Shaping a nanobody against a Bacillales carrier domain

One isoleucine on a helix of the target touches the framework and all three CDR loops of the starting nanobody. It belongs to a carrier domain-containing protein from Bacillales, and the sequence here may be just one domain of it. However plausible they look, the structures and binding effects that follow are computed predictions, not measurements.

The target: MTFKDFTKVMFDLLDLEEVEITETSSLRDDLNIDSLQMVNLTTSLAEHYKIPFRVFIENGNKIDIVGELYTIVTEESL

The starting nanobody: QVQLQESGGGLVQAGGSLRLSCAASGNLSELAILGWYRQAPGKEREFVAAILLSLTTYYADSVKGRFTISRDNAKNTVYLQMNSLKPEDTAVYYCASFGPPYWGQGTQVTVSS

Computed backbone of the complex, before any changes:
């Protein structure tokens, strides 16, 4: 799964139109995602990729950065 | 803007108990998930426990059955009750928010043998 494949899923789960982002983009600062939207996103990612939700909780200090979130999903989904 | 203030750390003998508090202030929409992390000397900061607004809780395996996280939404305060403390629990404990974290300054917990 490429970074672009991941970000397409991410935008769909957020119900947002795709915009140009990079691995260093911040969900809060660049996409204006608040903490409730972060909970909703990570819950949806857990369901979509069959990842235990606790993985996102345990890495809660990293999930704001799109590249870190991508790394978490790719390491846990296989 | 969110501010987090930890208290309740100290020195305790192995087998003892401590209760940490984290007073939160600021924009409540940023407090959906609150938790505790800890950092021992020479180690990376590690997850300890988290609690959601729904009061659902998560624990690191190393603390399950010994630590209990709770929250008092009327006081905007999160607690960590630490029982059966071990020397390996010695660390600076940080209160944090989920997602983009806001961090407290940390409170030292030292467990002597």
């Amino acid at each position: 799964m490429t970074f672009k494949d991941f970000t397409k899923v991410m935008f769909d789960l957020l119900d947002l139109e795709e915009v140009e982002i990079t691995e260093t983009s911040s969900l809060r600062d660049d996409l204006n995602i608040d903490s409730l939207q972060m909970v909703n996103l990570t819950t949806s990612l857990a369901e979509h990729y069959k990842i235990p939700f606790r993985v996102f909780i345990e890495n809660g200090n990293k999930i704001d950065i799109v590249g870190e979130l991508y790394t978490i999903v790719t390491e846990e989904s296989l | 803007q969110v501010q987090l203030q930890e208290s309740g750390g100290g020195l305790v003998q192995a087998g003892g108990s401590l209760r940490l508090s984290c007073a939160a202030s600021g924009n409540l929409s940023e407090l959906a998930i609150l938790g505790w992390y800890r950092q021992a000397p020479g180690k990376e900061r590690e997850f300890v426990a988290a609690i959601l607004l729904s009061l659902t809780t998560y624990y690191a395996d190393s603390v399950k059955g010994r630590f209990t996280i709770s929250r008092d939404n009327a006081k905007n305060t999160v607690y960590l009750q630490m029982n059966s403390l071990k020397p390996e629990d010695t660390a600076v404990y940080y209160c944090a928010s989920f997602g983009p974290p806001y961090w407290g300054q940390g409170t030292q917990v030292t467990v002597s043998s």

Numbering runs sequentially along each chain, with no antibody scheme, and every substitution is in the binder. That isoleucine is the target's I57, against which the binder's I33, F47, Y58 and F98 pack. The starting design is our first running best.

1. What is your verdict on Y58D with P101L: a help, a hindrance, or neither? A large hindrance, by prediction. Y58 in CDR2 packs against the target's R54 and I57, while P101 in CDR3 only grazes its N61. The variant has no reliable pose, so its contacts are unknown. Trading a ring for a short acid beside I57 may be costly, but we cannot separate the two substitutions.

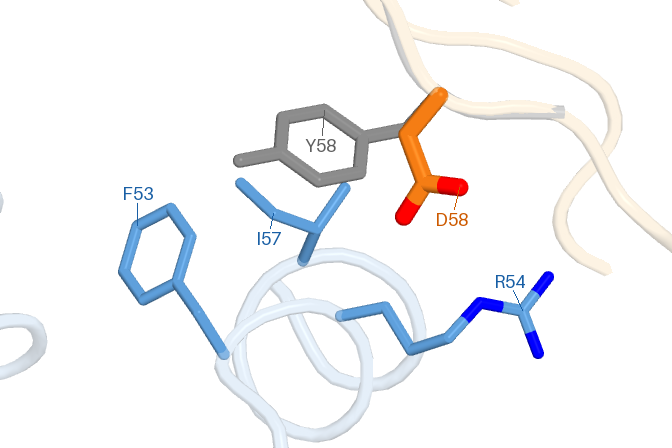
Y58D near the target's F53, R54 and I57, with the variant laid onto the earlier pose and, as in every close-up, the old side chain gray, the new one orange and target residues blue. Each close-up shows one of several predicted models, with close polar atoms joined by dashes; the text follows the consensus of the predictions, so the two can differ.

2. Is the S29E variant a weaker or stronger partner? Apparently neither, in the model. S29 in CDR1 brushes the target's S35 and L36, and E29 makes a backbone-to-backbone hydrogen bond with L36. That bond makes no use of the acidic side chain, which may be why little changes. We keep serine.

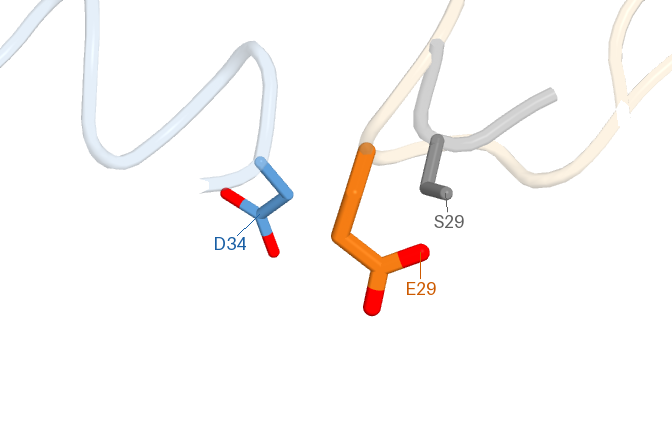
S29E beside the target's D34.

3. So if I introduce P101Y, does binding go down? No, it is predicted to go up. Where proline hardly reached the target, tyrosine packs against its R28, D34, S35 and M38, and hydrogen bonds to the backbone of its I33. The backbone of Y101 also bonds to the target's R28. A broad ring with a polar tip seems to suit this partly polar patch, outweighing hydrogen bonds lost at the binder's Y37 and Y59. This becomes the running best.

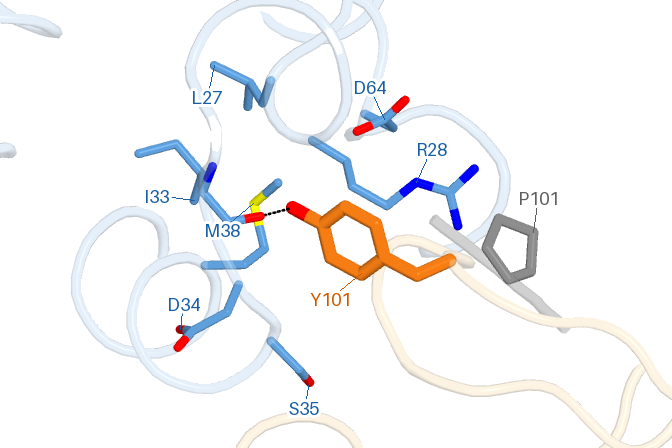
P101Y among the target's R28, I33, D34, S35 and M38.

4. Does E30W bring about stronger binding than the running best? No, predicted binding weakens. E30 in CDR1 now lies near the like charge of the target's D34, and tryptophan removes that pairing and packs on the target's L36. Both sound favorable, so the contacts do not explain the loss.

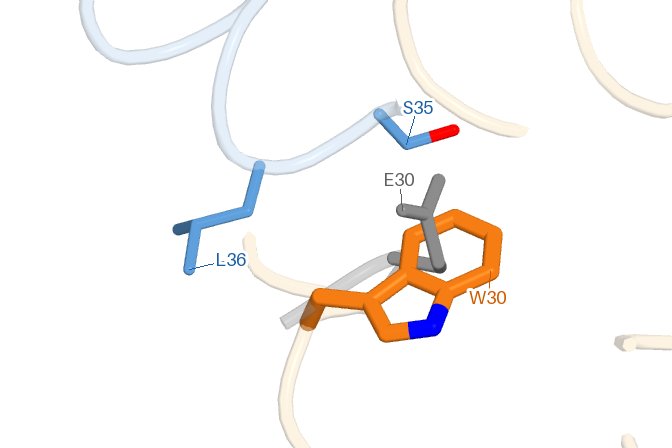
E30W near the target's S35 and L36, with the old binder laid onto the new pose.

5. Where does I33L belong: stronger binder, weaker binder, or no change? Weaker binder, as computed. At this CDR1 position, isoleucine and leucine both pack on the target's V39 and I57. Elsewhere some hydrogen bonds appear, but the binder's F98 loses the target's F56, and its Y37 loses the target's N61. Moving one branch of a side chain may be enough to unsettle neighboring packing.

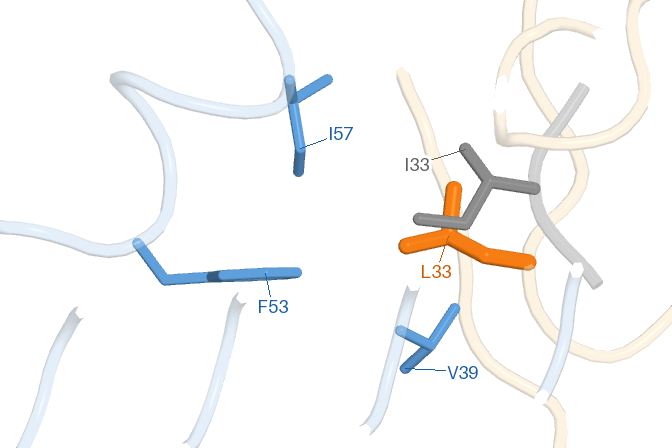
The binder's I33L beside the target's V39, F53 and I57.

6. Would you call P100L a help, a hindrance, or neither? A predicted help. Proline in CDR3 packs on the target's G60 and N61, whereas leucine packs on N61 alone, so added contacts are not the explanation. Perhaps leucine covers N61 better, or the loop settles more easily without proline's constraint. L100 joins Y101 in the running best.

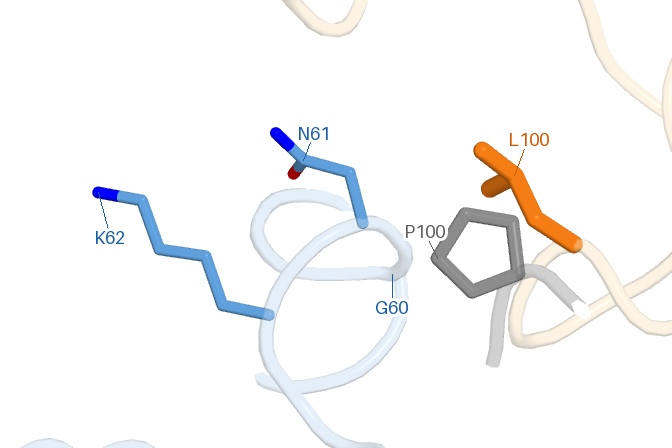
P100L next to the target's G60, N61 and K62.

7. Do L52S and G99F together make a weaker or stronger partner? Much weaker, the prediction suggests. L52 in CDR2 skims the target's I57, and serine keeps no lasting contact. G99 in CDR3 skims the target's G60 and I63, while phenylalanine packs on its M38, V39, T42, F56 and I63. But the binder's F98 loses three of those same partners. The rings may compete for one surface, though L52S could share the blame.

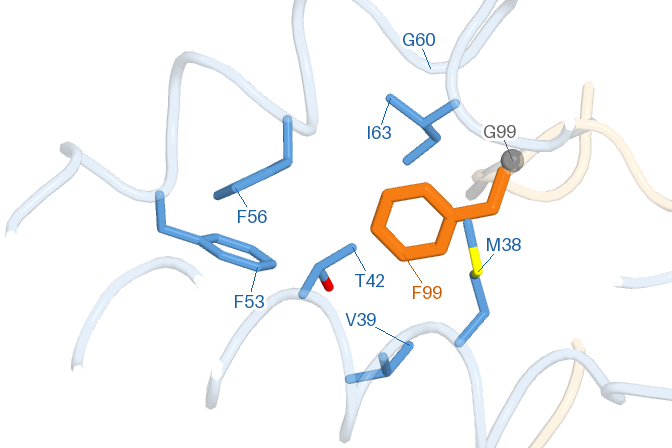
G99F among the target's M38, V39, T42, F56 and I63.

8. If I introduce F98W, does binding fall? Yes, it is predicted to drop sharply. F98 in CDR3 sits among the target's M38, V39, T42, F53, F56, I57 and I63, a largely hydrophobic pocket. Tryptophan keeps them all, adds G60 and hydrogen bonds to the backbone of F56. Yet the binder's I33 loses the target's F53, and its R45 loses a backbone hydrogen bond to the target's N61. The larger ring probably fits only at its neighbors' expense.

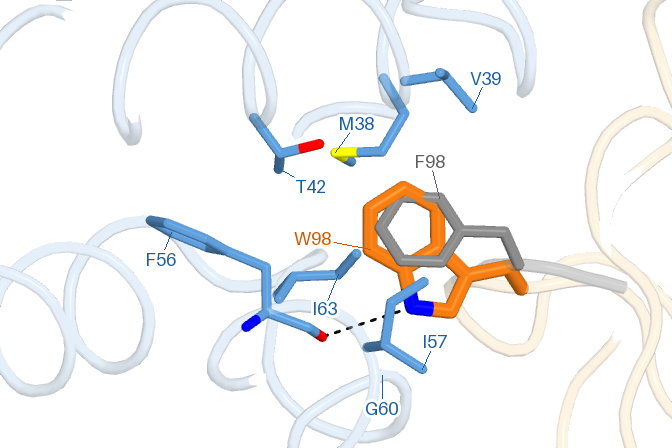
F98W among the target's M38, V39, T42, F56, I57, G60 and I63.

9. Does I33K give stronger binding than the running best? No, computed binding weakens greatly. The binder's isoleucine now rests on the target's F53 and I57, and with lysine no trustworthy pose emerges. We can only infer that a charge is unwelcome against these nonpolar side chains. Since leucine also falls short, shape seems to matter too.

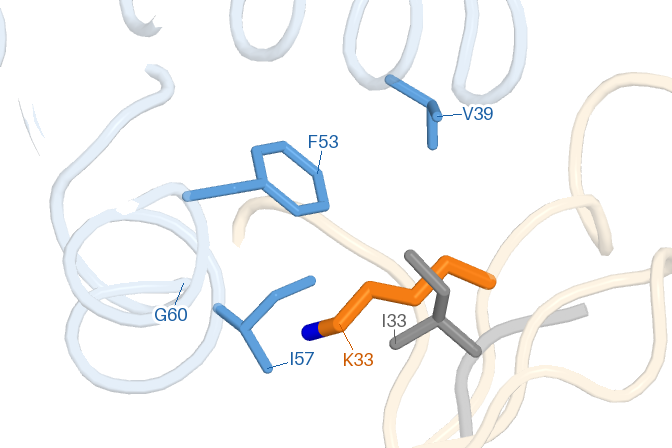
The binder's I33K near the target's V39, F53, I57 and G60.

10. Which bin takes L100V: stronger, weaker, or no change? Weaker, by prediction. Valine packs on the target's N61 just as leucine does, and the binder's E30 gains a hydrogen bond to the target's S35. The contacts leave the loss unexplained, though a shorter side chain may cover N61 less fully.

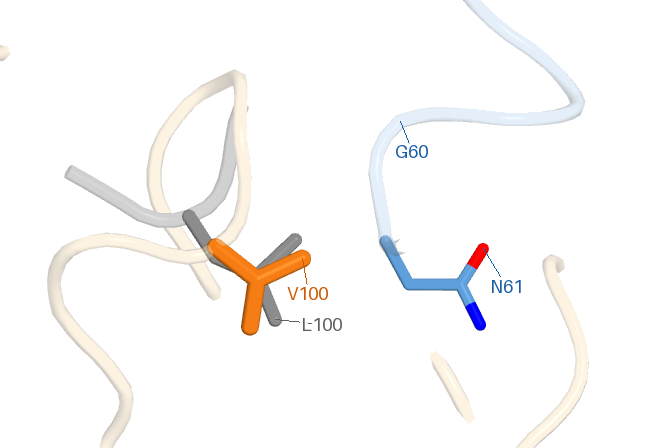
L100V beside the target's G60 and N61.

11. And your verdict on A50L: help, hindrance, or neither? A hindrance, in the model. Alanine in CDR2 only just reaches the target's I57, and leucine packs against it. Meanwhile the binder's Y37 loses the target's N61, and its K64 nears the like charge of the target's R54. With I57 already well surrounded, extra bulk may nudge the binder out of place.

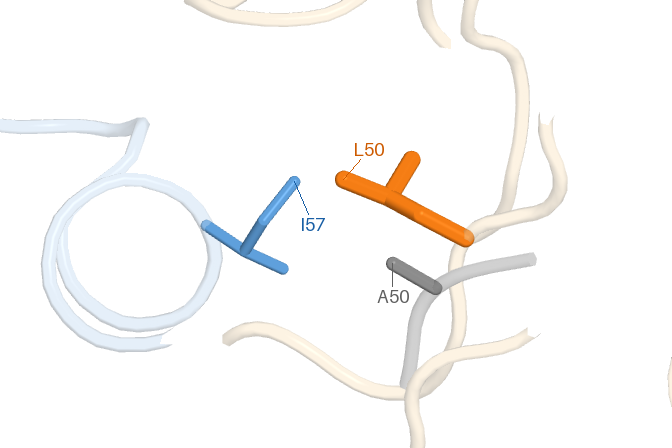
A50L beside the target's I57.

12. Is the variant with E30D and Y101E a weaker or stronger partner? Far weaker, it appears from the prediction. Position 30 goes from grazing the target's S35 to packing on it. E101 touches the target's R28 and hydrogen bonds to S35, but gives up tyrosine's contacts with the target's I33, D34 and M38. That lost coverage is the likelier cause, although the pair does not isolate it.

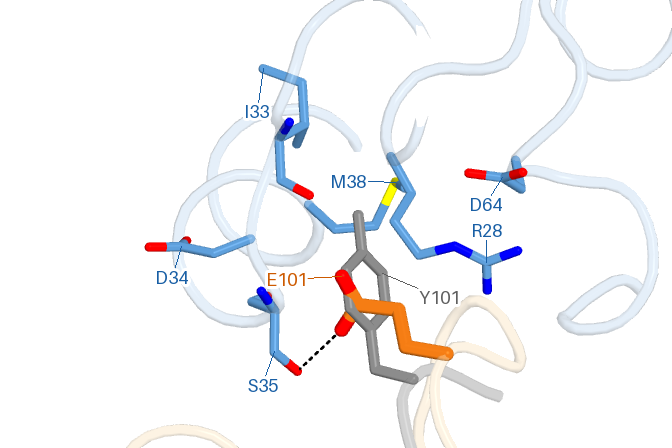
Y101E near the target's R28, I33, D34, S35 and M38.

13. So if I introduce F98D, does binding go down? Yes, predicted binding drops a long way. Aspartate forms a salt bridge with the target's R28 and a hydrogen bond to its S35, but abandons all of phenylalanine's pocket contacts. The pose shifts, and Y101 loses its hold on the target's I33. The new polar bonds seem poor payment for an emptied hydrophobic pocket.

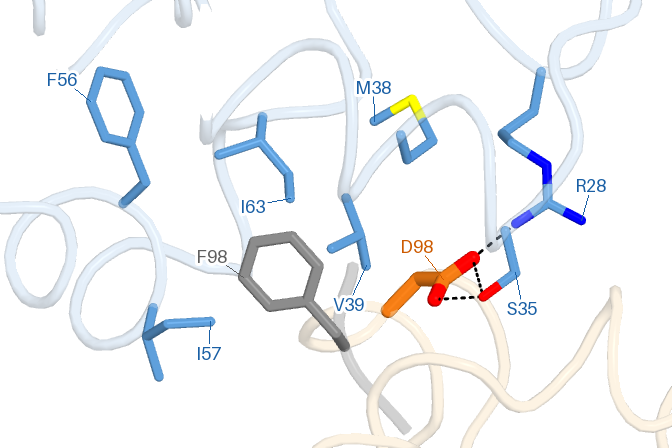
F98D with the target's R28, S35, M38, V39, F56, I57 and I63.

14. Do Y58M and Y101R bring about stronger binding than the running best? No, modelled binding weakens greatly. Methionine keeps Y58's contacts with the target's R54 and I57 and adds F53. R101 makes a salt bridge with the target's D64, but lies near the like charge of its R28 and loses tyrosine's packing and hydrogen bonds. Position 101 looks the more disturbed, yet either substitution could contribute.

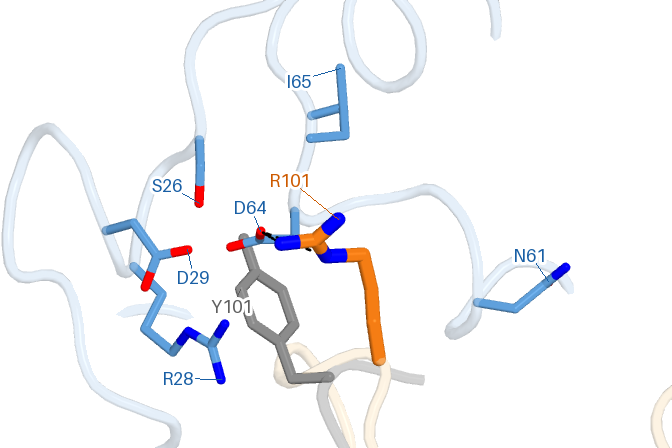
Y101R near the target's R28, D29, N61 and D64, with the old binder laid onto the new pose.

15. How would you sort G99W: stronger binder, weaker binder, or no change? A much weaker binder, as predicted. Glycine scarcely meets the target, while tryptophan packs on its M38, V39, T42, F53 and I63, and the binder's F98 loses M38 and V39. This echoes G99F, now with no second substitution. A ring at 99 apparently displaces the one already in the pocket.

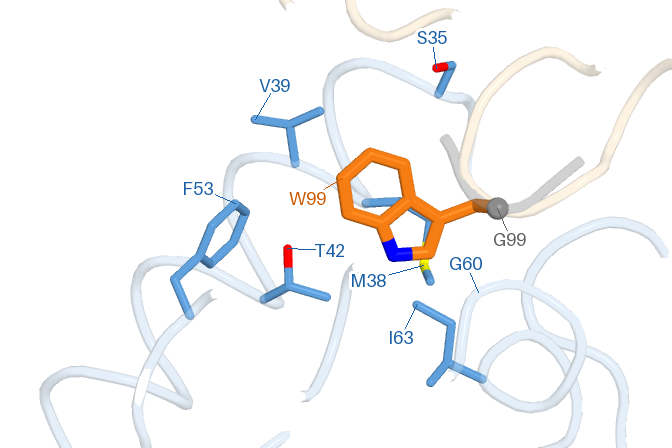
G99W among the target's M38, V39, T42, F53 and I63.

16. Is L100A a help, a hindrance, or neither? A computed hindrance. Alanine still touches the target's N61, and the backbone at both 99 and 100 gains hydrogen bonds to its G60. However, the binder's I33 loses the target's F53, and Y101 loses packing on the target's I33. Leucine outdoes proline, valine and alanine here, which suggests that its reach matters.

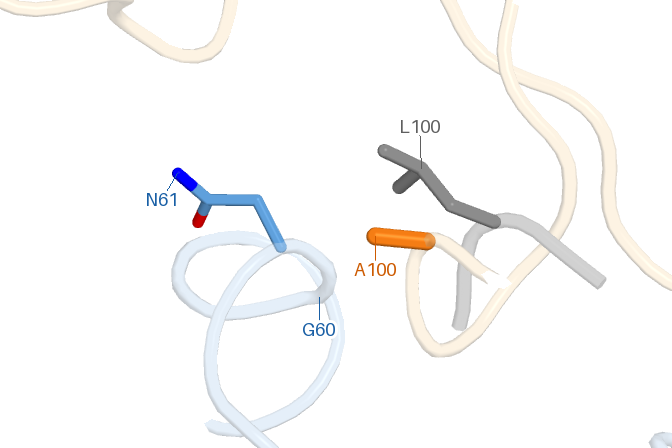
L100A beside the target's G60 and N61.

17. Is the F98E variant a weaker or stronger partner? Weaker, the model suggests. Like aspartate, glutamate bonds to the target's R28 and S35, and the pose shifts. Of phenylalanine's partners it retains the target's M38 and I63, which may be why it suffers less than aspartate does. Neither acid replaces the ring.

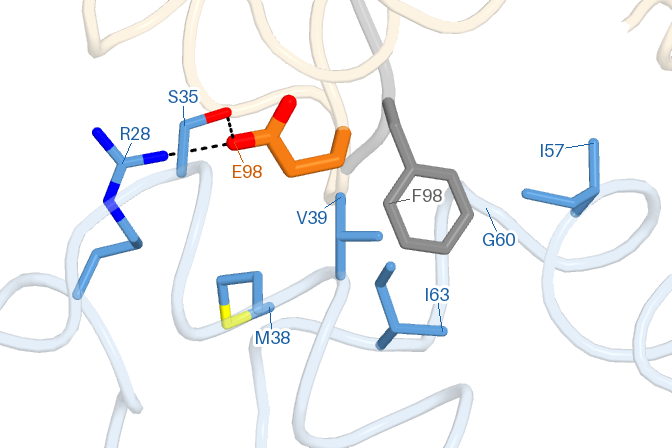
F98E with the target's R28, S35, M38, V39, I57 and I63.

18. If I introduce E30D with A32L, does binding go down? No, it is predicted to rise. In CDR1, E30 only brushes the target's S35, whereas the shorter aspartate hydrogen bonds to it. A32 has no lasting contact, and leucine lightly touches the target's L36. Both may improve the fit at this edge, but neither is tested alone. The pair is carried into the running best.

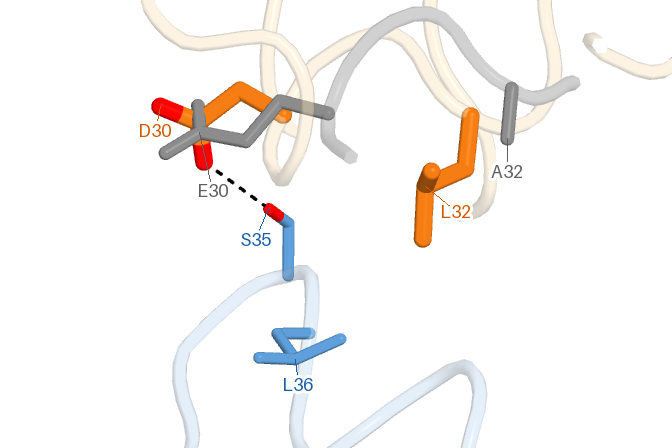
E30D and A32L beside the target's S35 and L36.

That last design is the best overall, carrying E30D, A32L, P100L and P101Y. Its modelled interface is confident, and it is predicted to bind far better than the start.

The final nanobody: QVQLQESGGGLVQAGGSLRLSCAASGNLSDLLILGWYRQAPGKEREFVAAILLSLTTYYADSVKGRFTISRDNAKNTVYLQMNSLKPEDTAVYYCASFGLYYWGQGTQVTVSS

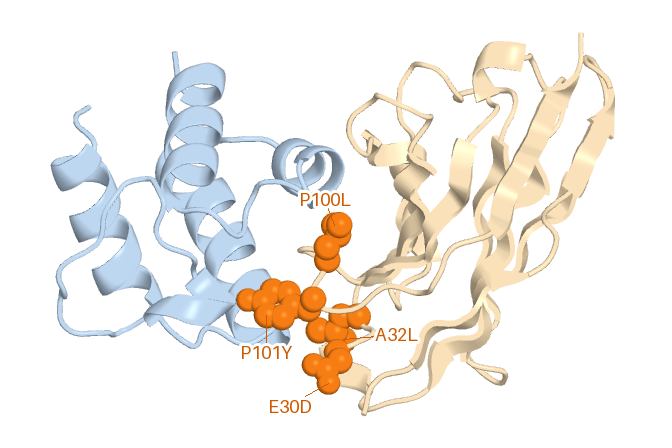
The whole final complex, with the target pale blue, the binder pale orange and the side chains that differ from the start as orange spheres.

What, then, does this target want? The predictions favor phenylalanine at binder position 98, filling the pocket of the target's M38, V39, T42, F56, I57 and I63, with glycine at 99 leaving it room. They favor tyrosine at 101, packing and hydrogen bonding around the target's R28, I33, D34, S35 and M38, and leucine at 100 against its N61. Around the target's I57 they favor isoleucine at 33 and a small alanine at 50. The binder's F47 and Y58 also pack there, and its Y37 and R45 meet the target's N61, though none of these is tested alone. Beside the target's S35 and L36, aspartate at 30 and leucine at 32 are favored as a pair.

The predictions disfavor charge at 33 or 98, and probably at 101, along with leucine at 33, a shorter side chain at 100, and extra bulk at 30, 50, 98 or 99. A new contact or salt bridge tends not to pay when it disturbs packing that is already in place.